# Designing a nanobody against PqqD, one change at a time

A tryptophan stands out on one helix of this target site, a broad aromatic surface with acidic and threonine neighbours. Beside it run greasy strands, and beyond those lies a loop with a tyrosine and two lysines. The target is PqqD, a bacterial protein that takes part in making the redox cofactor pyrroloquinoline quinone. The binder is a nanobody.

Target sequence: MQLNILNKKPKRLWEWREYKKGSLIENGIVLNKTATFIWKLCDGKRSVNQIIREVLKKYNTSEERVKGDVLDWIETLLKEKTIELN

Starting nanobody: QVQLQESGGGLVQAGDSLRLSCAASGRTSSIELMGWFRQAPGKEREFVAASAEETYYADSVKGRFTISRNNAKNTVYLQMNSLKPEDTAVYYCVANLPRPGLRIDLVKSADYWGQGTQVTVSS

Co-folded model of the target and the binder:
């Protein structure tokens, strides 16, 4: 149910460190620069919809592409127990 | 389509050094990230190091282990210095191919895994 996820507020569950070109999450996930931007927004206070809007403001690409990529990203990190949704 | 083969494991004493190698074969031209995980008996797999646009290390090995890569040979190396008994584990080589769109280099759930090489550090 993708619509239910859009209103949920992802929250980071792991310590992490930022590097010049990306980030390391302490569970062994490496994020590129764009994924790091999204990761920083996962503070438990922003909905997935709000995160999608922030990505659209920063990157020149289609809403369809951003929504699909962000939802895939969220699903992956949920599967890896790296974020929680509230 | 990618096969990973680790080598260089063995039994060493605390304080010794050991160098692991991992050769990739198959359709290797697109490999973006190579790295290492390890798994000790009774524990979950643990991230060790990764080589992508930068190098990344778990805190437990930083300063002791060095990852390096020879892209011409599609080979990644892990130089392990000042080995401790707690470094005892099966070490797995991992690799990721690039993904379109938002890229996440998920070493934890990497696209390809080797069969592992045993490293045993006696006290």
């Amino acid at each position: 149910m993708q619509l239910n996820i859009l209103n949920k507020k992802p929250k980071r569950l792991w310590e992490w460190r930022e590097y010049k070109k990306g980030s390391l999450i302490e569970n062994g996930i490496v994020l590129n620069k764009t994924a790091t931007f999204i990761w920083k927004l996962c503070d438990g206070k922003r909905s997935v919809n709000q995160i999608i809007r922030e990505v659209l403001k920063k990157y020149n690409t289609s809403e369809e592409r951003v929504k699909g990529d962000v939802l895939d990203w969220i699903e992956t990190l949920l599967k890896e127990k790296t974020i929680e949704l509230n | 389509q990618v096969q990973l083969q680790e080598s260089g494991g063995g039994l060493v004493q605390a304080g010794d050094s050991l160098r692991l190698s991992c050769a990739a074969s198959g359709r290797t031209s697109s490999i973006e990230l190579m790295g290492w995980f390890r798994q000790a008996p009774g524990k979950e797999r643990e991230f060790v190091a990764a080589s992508a646009e930068e190098t990344y290390y778990a805190d437990s090995v930083k300063g002791r282990f060095t990852i390096s890569r020879n892209n011409a040979k599609n080979t990644v190396y892990l130089q392990m210095n000042s080995l401790k008994p707690e470094d005892t584990a099966v070490y797995y080589c991992v690799a990721n191919l690039p993904r379109p769109g938002l890229r996440i280099d998920l070493v934890k759930s990497a696209d390809y895994w080797g069969q592992g090489t045993q490293v045993t550090v006696s006290s």

Residues are numbered sequentially along each chain, so nanobody positions may differ from antibody schemes. Structures and outcomes alike are computed, and none has been tested in the lab.

The tryptophan is W73. In the starting model, the binder's third loop, CDR3, reaches it with I104, while L102 and L106 cover greasy neighbours and S109 hydrogen-bonds to E80. CDR2 handles the other side: Y56 packs on Y19 and V30, E54 holds K20 and K21, and D59 pairs with R17. Each mutant below is compared with the working design, the best one so far.

## 1. Y56W and S109K

The first mutant combines Y56W in CDR2 with S109K in CDR3. Computed binding goes down, so the working design stays as it is. Before the changes, Y56 packs on the target's Y19 and V30, and S109 hydrogen-bonds to E80. Afterwards the model finds no pose it can trust, so any new contacts are unreadable. Tryptophan is bulkier than tyrosine and may fit less well, but the two changes can't be separated.

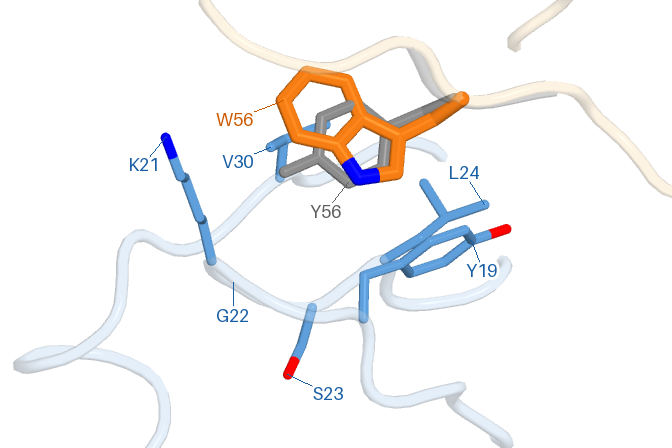
Y56W laid onto the earlier design's pose, with the old side chain gray, the new one orange and the target's Y19, L24 and V30 blue. The close-ups each come from a single predicted structure, whose polar contacts are dashed; a bond that most other predictions lack is treated as absent in the text.

## 2. Y56M, R99K and V107T

Here Y56M comes with two CDR3 changes, R99K and V107T. The mutant loses computed binding and is dropped. Y56 is the only one of the three with firm contacts to lose, on Y19 and V30; V107 just grazes G28 and V30, and R99 has no steady contact. The new pose is again unreliable. Methionine is greasy but has no aromatic ring to set against Y19, which may matter, though the other changes could contribute.

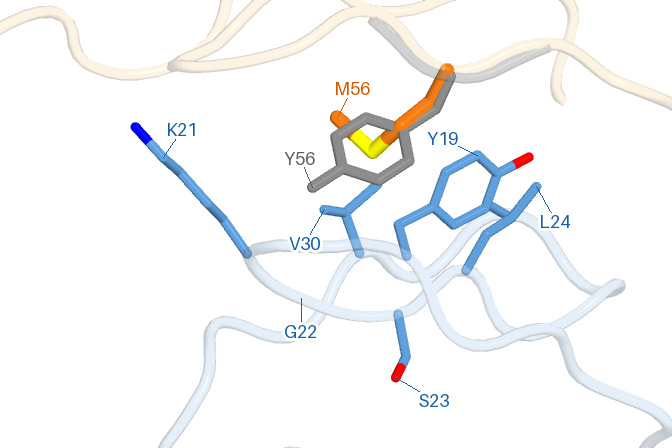
Y56M laid onto the earlier design's pose, near the target's Y19, L24 and V30.

## 3. V107G

This mutant makes a single change in CDR3, V107G. Computed binding goes up, and the glycine is carried forward. Little shifts in the contacts: V107 lightly touches G28 and V30 on the target, G107 lightly touches G28 and I29, and the neighbouring L106 no longer packs firmly on I29. No new contact accounts for the gain. Perhaps a side chain here costs more room than it repays.

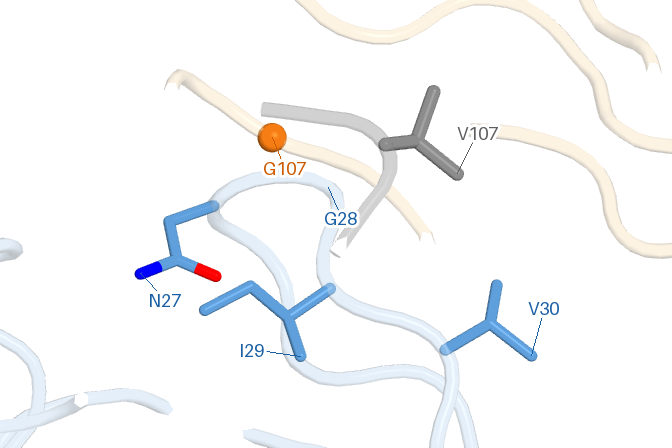
V107G beside the target's G28, I29 and V30.

## 4. E53L and G101D

E53L alters CDR2, and G101D alters CDR3. Together they lower computed binding, and the working design keeps E53 and G101. E53 packs on the target's K21, while G101 lies lightly against N32 and D69. The mutant's pose can't be trusted, so what replaces those contacts is unknown. Aspartate brings both bulk and a negative charge close to the acidic D69, a likely handicap, but E53L may share the blame.

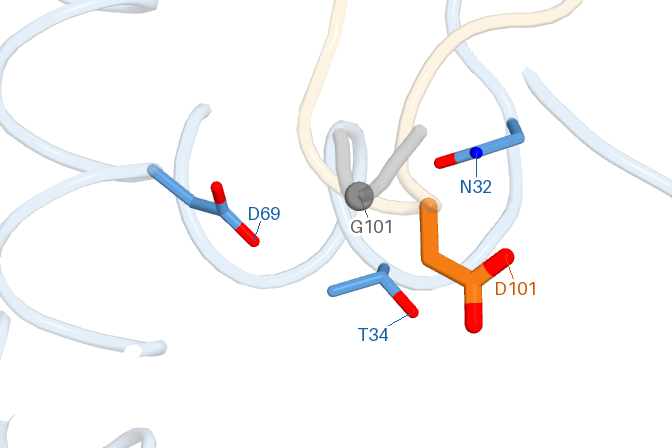
G101D near the target's N32, T34 and D69.

## 5. I104L and L106R

Both changes, I104L and L106R, fall in the middle of CDR3. Computed binding drops, and neither is kept. In the working design I104 packs on W73, T76 and L77 of the target helix, and L106 skims G28, I29 and V30. No dependable pose emerges for the mutant. Arginine would put a positive charge beside greasy strand residues, which probably suits them poorly; the effect of I104L can't be judged from this pairing.

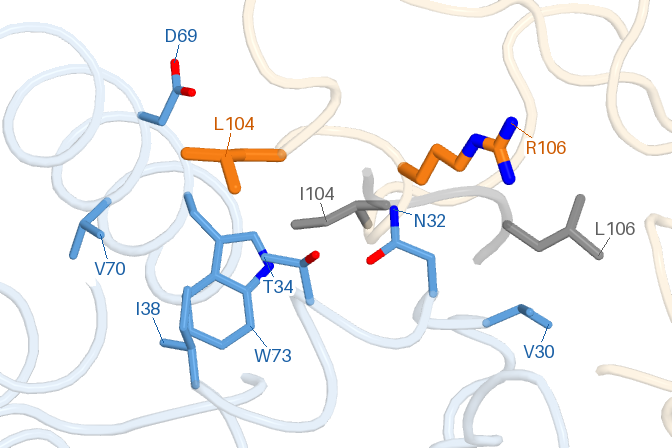
I104L and L106R laid onto the earlier design's pose, near the target's V30, D69 and W73.

## 6. E54D, Y56F and L102G

Two CDR2 changes, E54D and Y56F, join L102G in CDR3. The result is lower computed binding, and all three are discarded. The side chain of E54 hydrogen-bonds to the backbone of K20 and K21, Y56 packs on Y19, S23 and V30, and L102 packs on T34, I38 and D69. None of these can be followed into the mutant, whose pose is unreliable. Aspartate keeps glutamate's charge but is shorter, so it may fall short of the lysines.

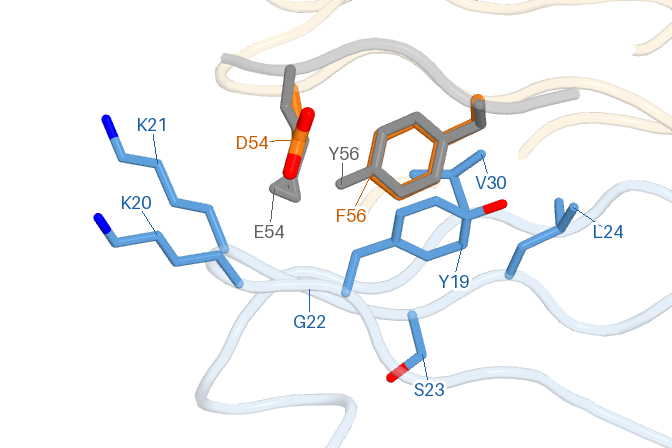
Y56F and E54D beside the target's Y19, K20, K21 and V30.

## 7. D59L, L102F and I104L

This mutant puts D59L in CDR2 and L102F with I104L in CDR3. Up goes computed binding, and all three changes enter the working design. D59 pairs with R17 but also sits near the like-charged E26; L59 gives up the salt bridge and packs on R17 instead. F102 extends the packing of L102 to V70 and W73, and its backbone hydrogen-bonds to W73. L104, however, only brushes I29, V30 and L31, where I104 packed on the helix. K108 gains a backbone hydrogen bond to E80. The larger aromatic ring at 102 may help, but no single change can claim the gain.

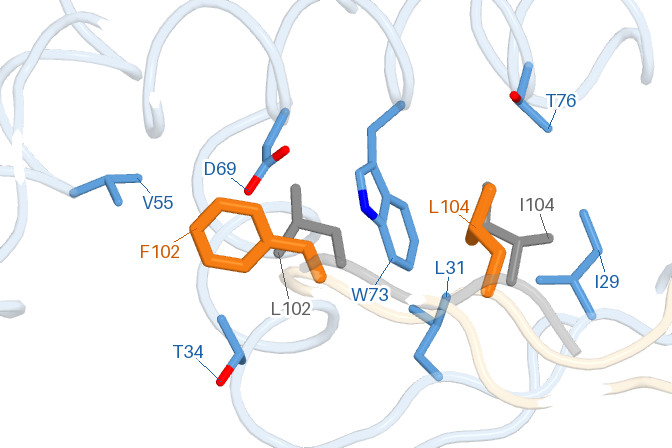
L102F and I104L near the target's T34, D69, W73 and T76.

## 8. Y56F and F102L

Y56F returns, now with F102L, which restores the starting residue at 102. Computed binding falls sharply, so both are rejected. F56 still packs on Y19, L24 and V30, just as Y56 does. The visible loss is at 102, where phenylalanine's broad packing and its backbone hydrogen bond to W73 give way to leucine packing on D69 alone. Leucine's smaller surface may explain part of the fall, but the missing tyrosine hydroxyl can't be ruled out.

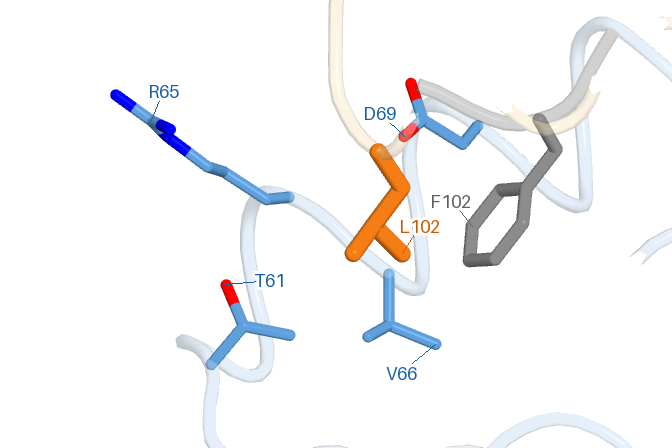
F102L near the target's D69, R65 and V66, with the old binder laid onto the new pose.

## 9. E32N and E53M

E32N lies in CDR1 and E53M in CDR2. With both in place, computed binding goes up, and they are carried forward. Position 32 of the binder has no steady target contact before or after. E53 packs on the target's K21; M53 does so too and adds the target's N32. Nearby, E54 gains packing on Y19, while F102 stops packing on W73. Methionine's long, uncharged side chain may suit this spot, though the pairing leaves E32N's share open.

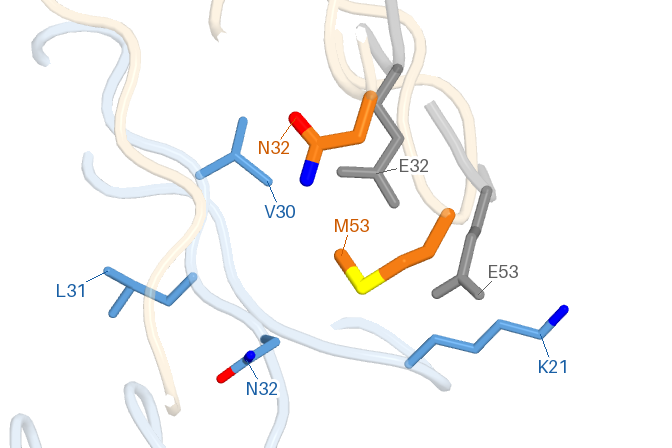
E53M and E32N, with the target's K21 and N32 nearby.

## 10. R103K and L106D

Both changes are in CDR3: R103K and L106D. The mutant shows a large drop in computed binding and goes no further. K103 gains a backbone hydrogen bond to N32, which R103 only grazes. F102 also gains packing on the target's Y59 and a backbone hydrogen bond to D69. Against that, S109 loses its backbone hydrogen bond and packing at E80, and D106 brushes W73 and T76 rather than I29 and V30. Trading a greasy side chain for a charged one at 106 is a plausible cause, not an isolated one.

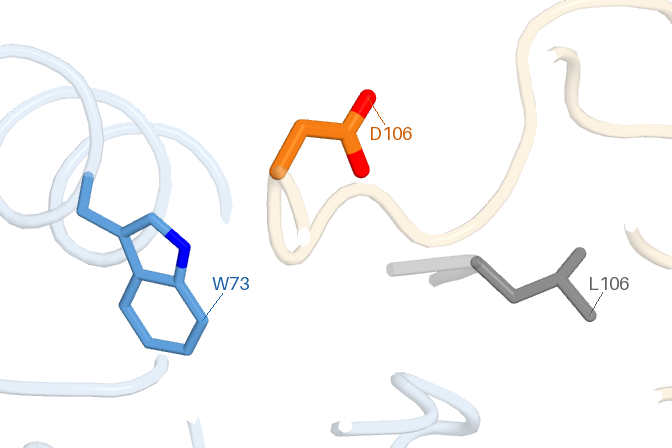
L106D near the target's W73, with the old binder laid onto the new pose.

## 11. N96L

N96L is a lone change at the start of CDR3. Computed binding goes down, and N96 stays. Neither asparagine nor leucine makes a steady contact with the target here. The one recorded difference is further along the loop, where S109 no longer packs on E80. That leaves the drop largely unexplained; an effect on the loop's own shape is possible, but the contacts don't show one.

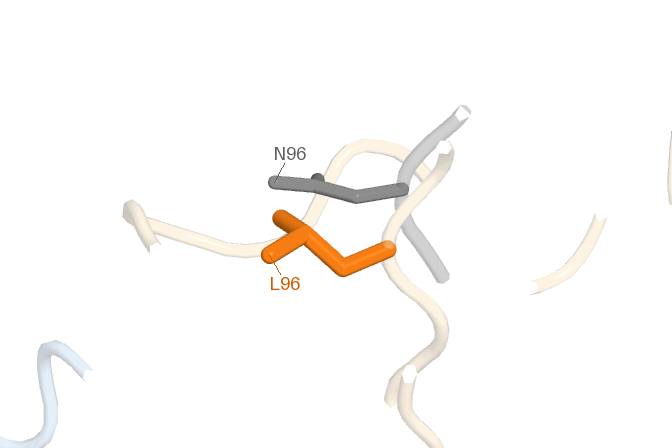
N96L, with no target residue close enough to be drawn.

## 12. E54W, A58S and L106I

E54W and A58S alter CDR2, while L106I alters CDR3. Computed binding falls a long way, and the working design is unchanged. E54 packs on Y19 and K21, and its side chain hydrogen-bonds to the backbone of K21. A58 only touches R17 lightly, and L106 grazes I29 and V30. The mutant yields no pose worth reading. Tryptophan lacks the negative charge that suits a lysine-rich loop, which may be the main cost, but three changes arrive together.

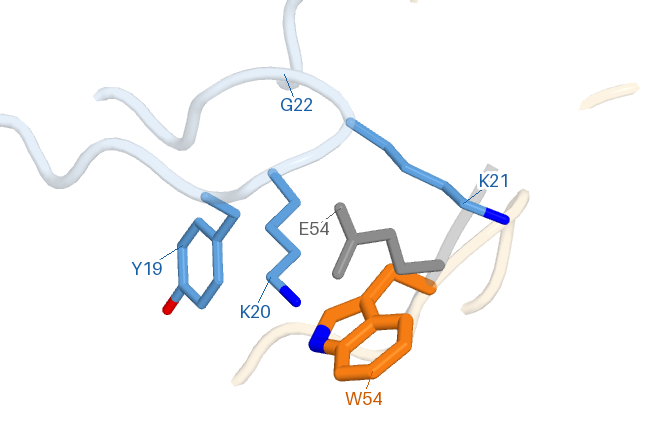
E54W near the target's Y19, K20 and K21.

## 13. P100R, G101Q and G107K

Three CDR3 positions change at once: P100R, G101Q and G107K. This produces a steep loss of computed binding, and none is kept. P100 and G101 lightly touch D69, but their replacements make no steady target contact, even though arginine's charge is opposite to that of D69. K107 brushes I29 and V30. L104 does gain packing on I38, while S109 loses its backbone hydrogen bond to E80. Larger side chains may crowd this part of the loop, though which one matters most is unclear.

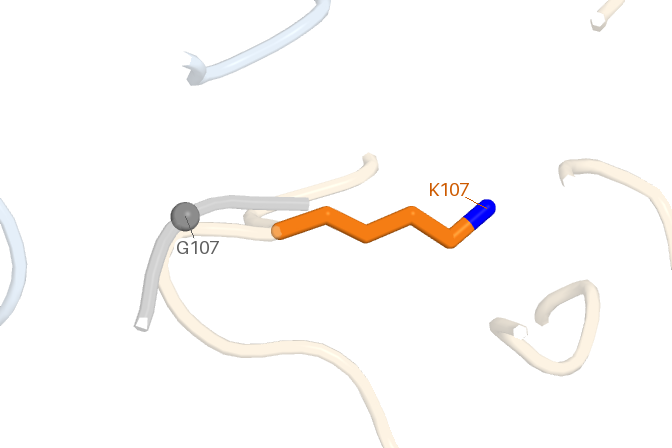
G107K, with the old binder laid onto the new pose and no target residue close enough to be drawn.

## 14. M53E and Y56L

In CDR2, M53E brings back the starting glutamate, and Y56L swaps tyrosine for leucine. Computed binding takes a large fall, so M53 and Y56 remain. M53 packs on K21 and N32 of the target; Y56 packs on Y19, L24 and V30. With no reliable pose for the mutant, the fate of these contacts is unknown. Leucine is greasy enough for L24 and V30 but offers no ring to Y19, a possible reason for the fall.

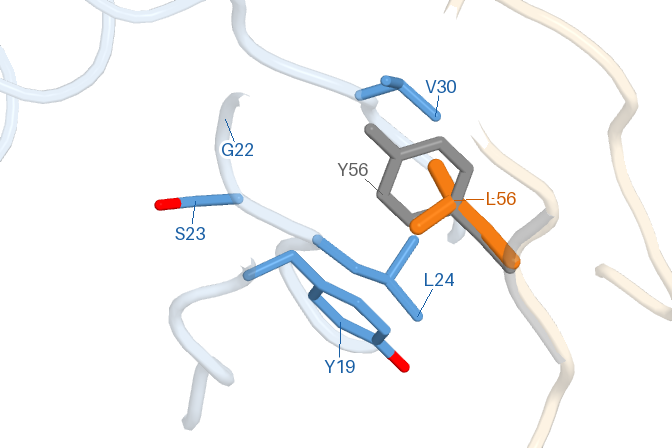
Y56L laid onto the earlier design's pose, near the target's Y19, L24 and V30.

## 15. Y56I

Y56I is tested by itself. The drop in computed binding is large, and tyrosine stays. Because nothing else changes, the loss belongs to this position. Y56 packs on Y19, L24 and V30, whereas the pose with I56 is too uncertain to read. Isoleucine is greasy but lacks both the aromatic ring and the hydroxyl, so greasiness alone does not seem to be enough here.

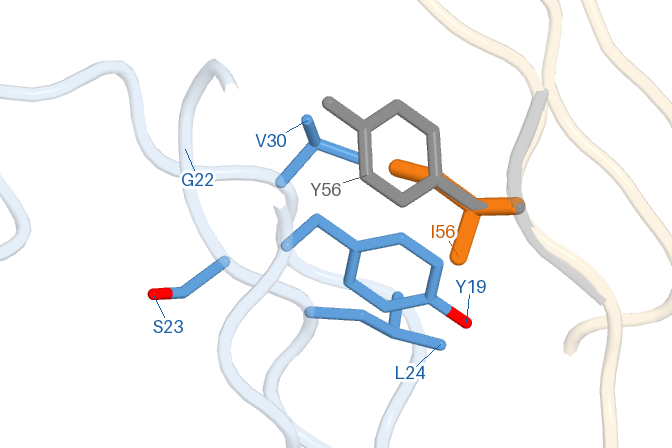
Y56I laid onto the earlier design's pose, near the target's Y19, L24 and V30.

## 16. M53E, F102L and G107V

M53E, F102L and G107V each restore a residue of the starting design. Computed binding goes down, and the working design keeps its later residues. E53 still packs on K21 but loses the target's N32. L102 holds on to T34 and D69 and adds a backbone hydrogen bond to D69, yet gives up I38 and V70. V107 makes only light contact with G28, I29 and V30, and S109 loses both its packing and its backbone hydrogen bond at E80. The smaller leucine may account for some lost packing; the shares remain unknown.

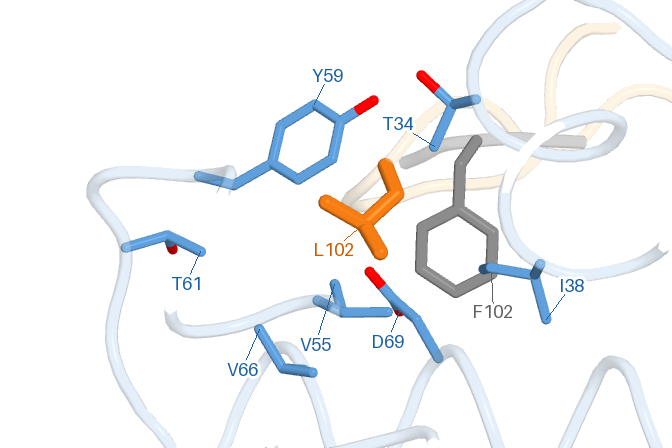
F102L near the target's T34, I38 and D69.

## 17. F102G and L104V

The changes are F102G and L104V, two positions apart in CDR3. Computed binding goes up, and both join the working design. F102's packing on T34, I38, D69 and V70 disappears, as does the packing of the binder's L33 on V30 and of S109 on E80. In return, the backbones of G101, G102 and R103 all hydrogen-bond to the target's N32, R103 forms a salt bridge with D72, and V104 packs on V30 and L31. The opposite charges of R103 and D72 may help offset the lost packing, but the two changes can't be credited separately.

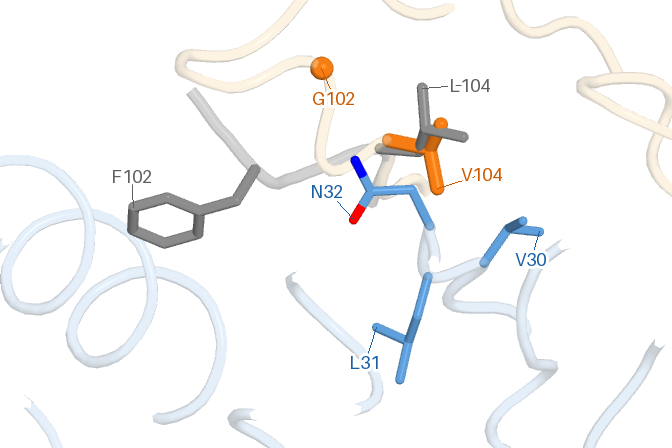
F102G and L104V near the target's V30, L31 and N32, with the old binder laid onto the new pose.

## The final design

The last mutant is the best overall, with computed binding far above the start. It differs by six changes: E32N, E53M, D59L, L102G, I104V and V107G.

Final nanobody: QVQLQESGGGLVQAGDSLRLSCAASGRTSSINLMGWFRQAPGKEREFVAASAMETYYALSVKGRFTISRNNAKNTVYLQMNSLKPEDTAVYYCVANLPRPGGRVDLGKSADYWGQGTQVTVSS

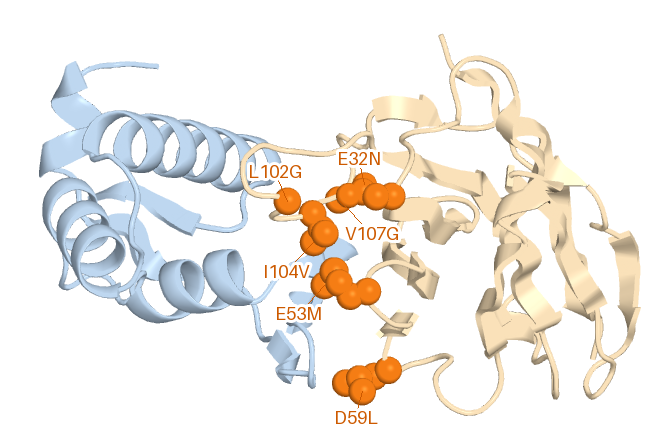
The whole final complex, with the target pale blue, the binder pale orange and the side chains that differ from the start shown as orange spheres.

## What this target wants from a binder

The predictions favor a tyrosine at 56, packed on Y19, L24 and V30. Every replacement tried there scores worse, and Y56I shows a large loss on its own. Next to it, they favor glutamate at 54, whose side chain hydrogen-bonds to the backbone of K21; aspartate and tryptophan both come with losses, though always in company. Methionine at 53 and leucine at 59 appear in improved designs, packing on K21 and N32 and on R17, but neither is tested alone.

In CDR3, glycine at 107 has the clearest support, since V107G helps by itself, and larger residues there accompany losses. Glycine at 101 also looks worth keeping. Position 102 depends on its surroundings: phenylalanine helps in one setting and glycine in another, while glycine falls in an earlier combination. At 104, a modest greasy side chain suits V30 and L31, with valine in the best design. R103 is worth keeping for D72, W73 and T76, and the backbones of K108 and S109 for E80.

What to avoid, as far as these predictions go, is a charged side chain at 106, beside the greasy strands, or bulk at 101 and 107. N96 also deserves caution: it touches nothing on the target, yet changing it to leucine still lowers computed binding.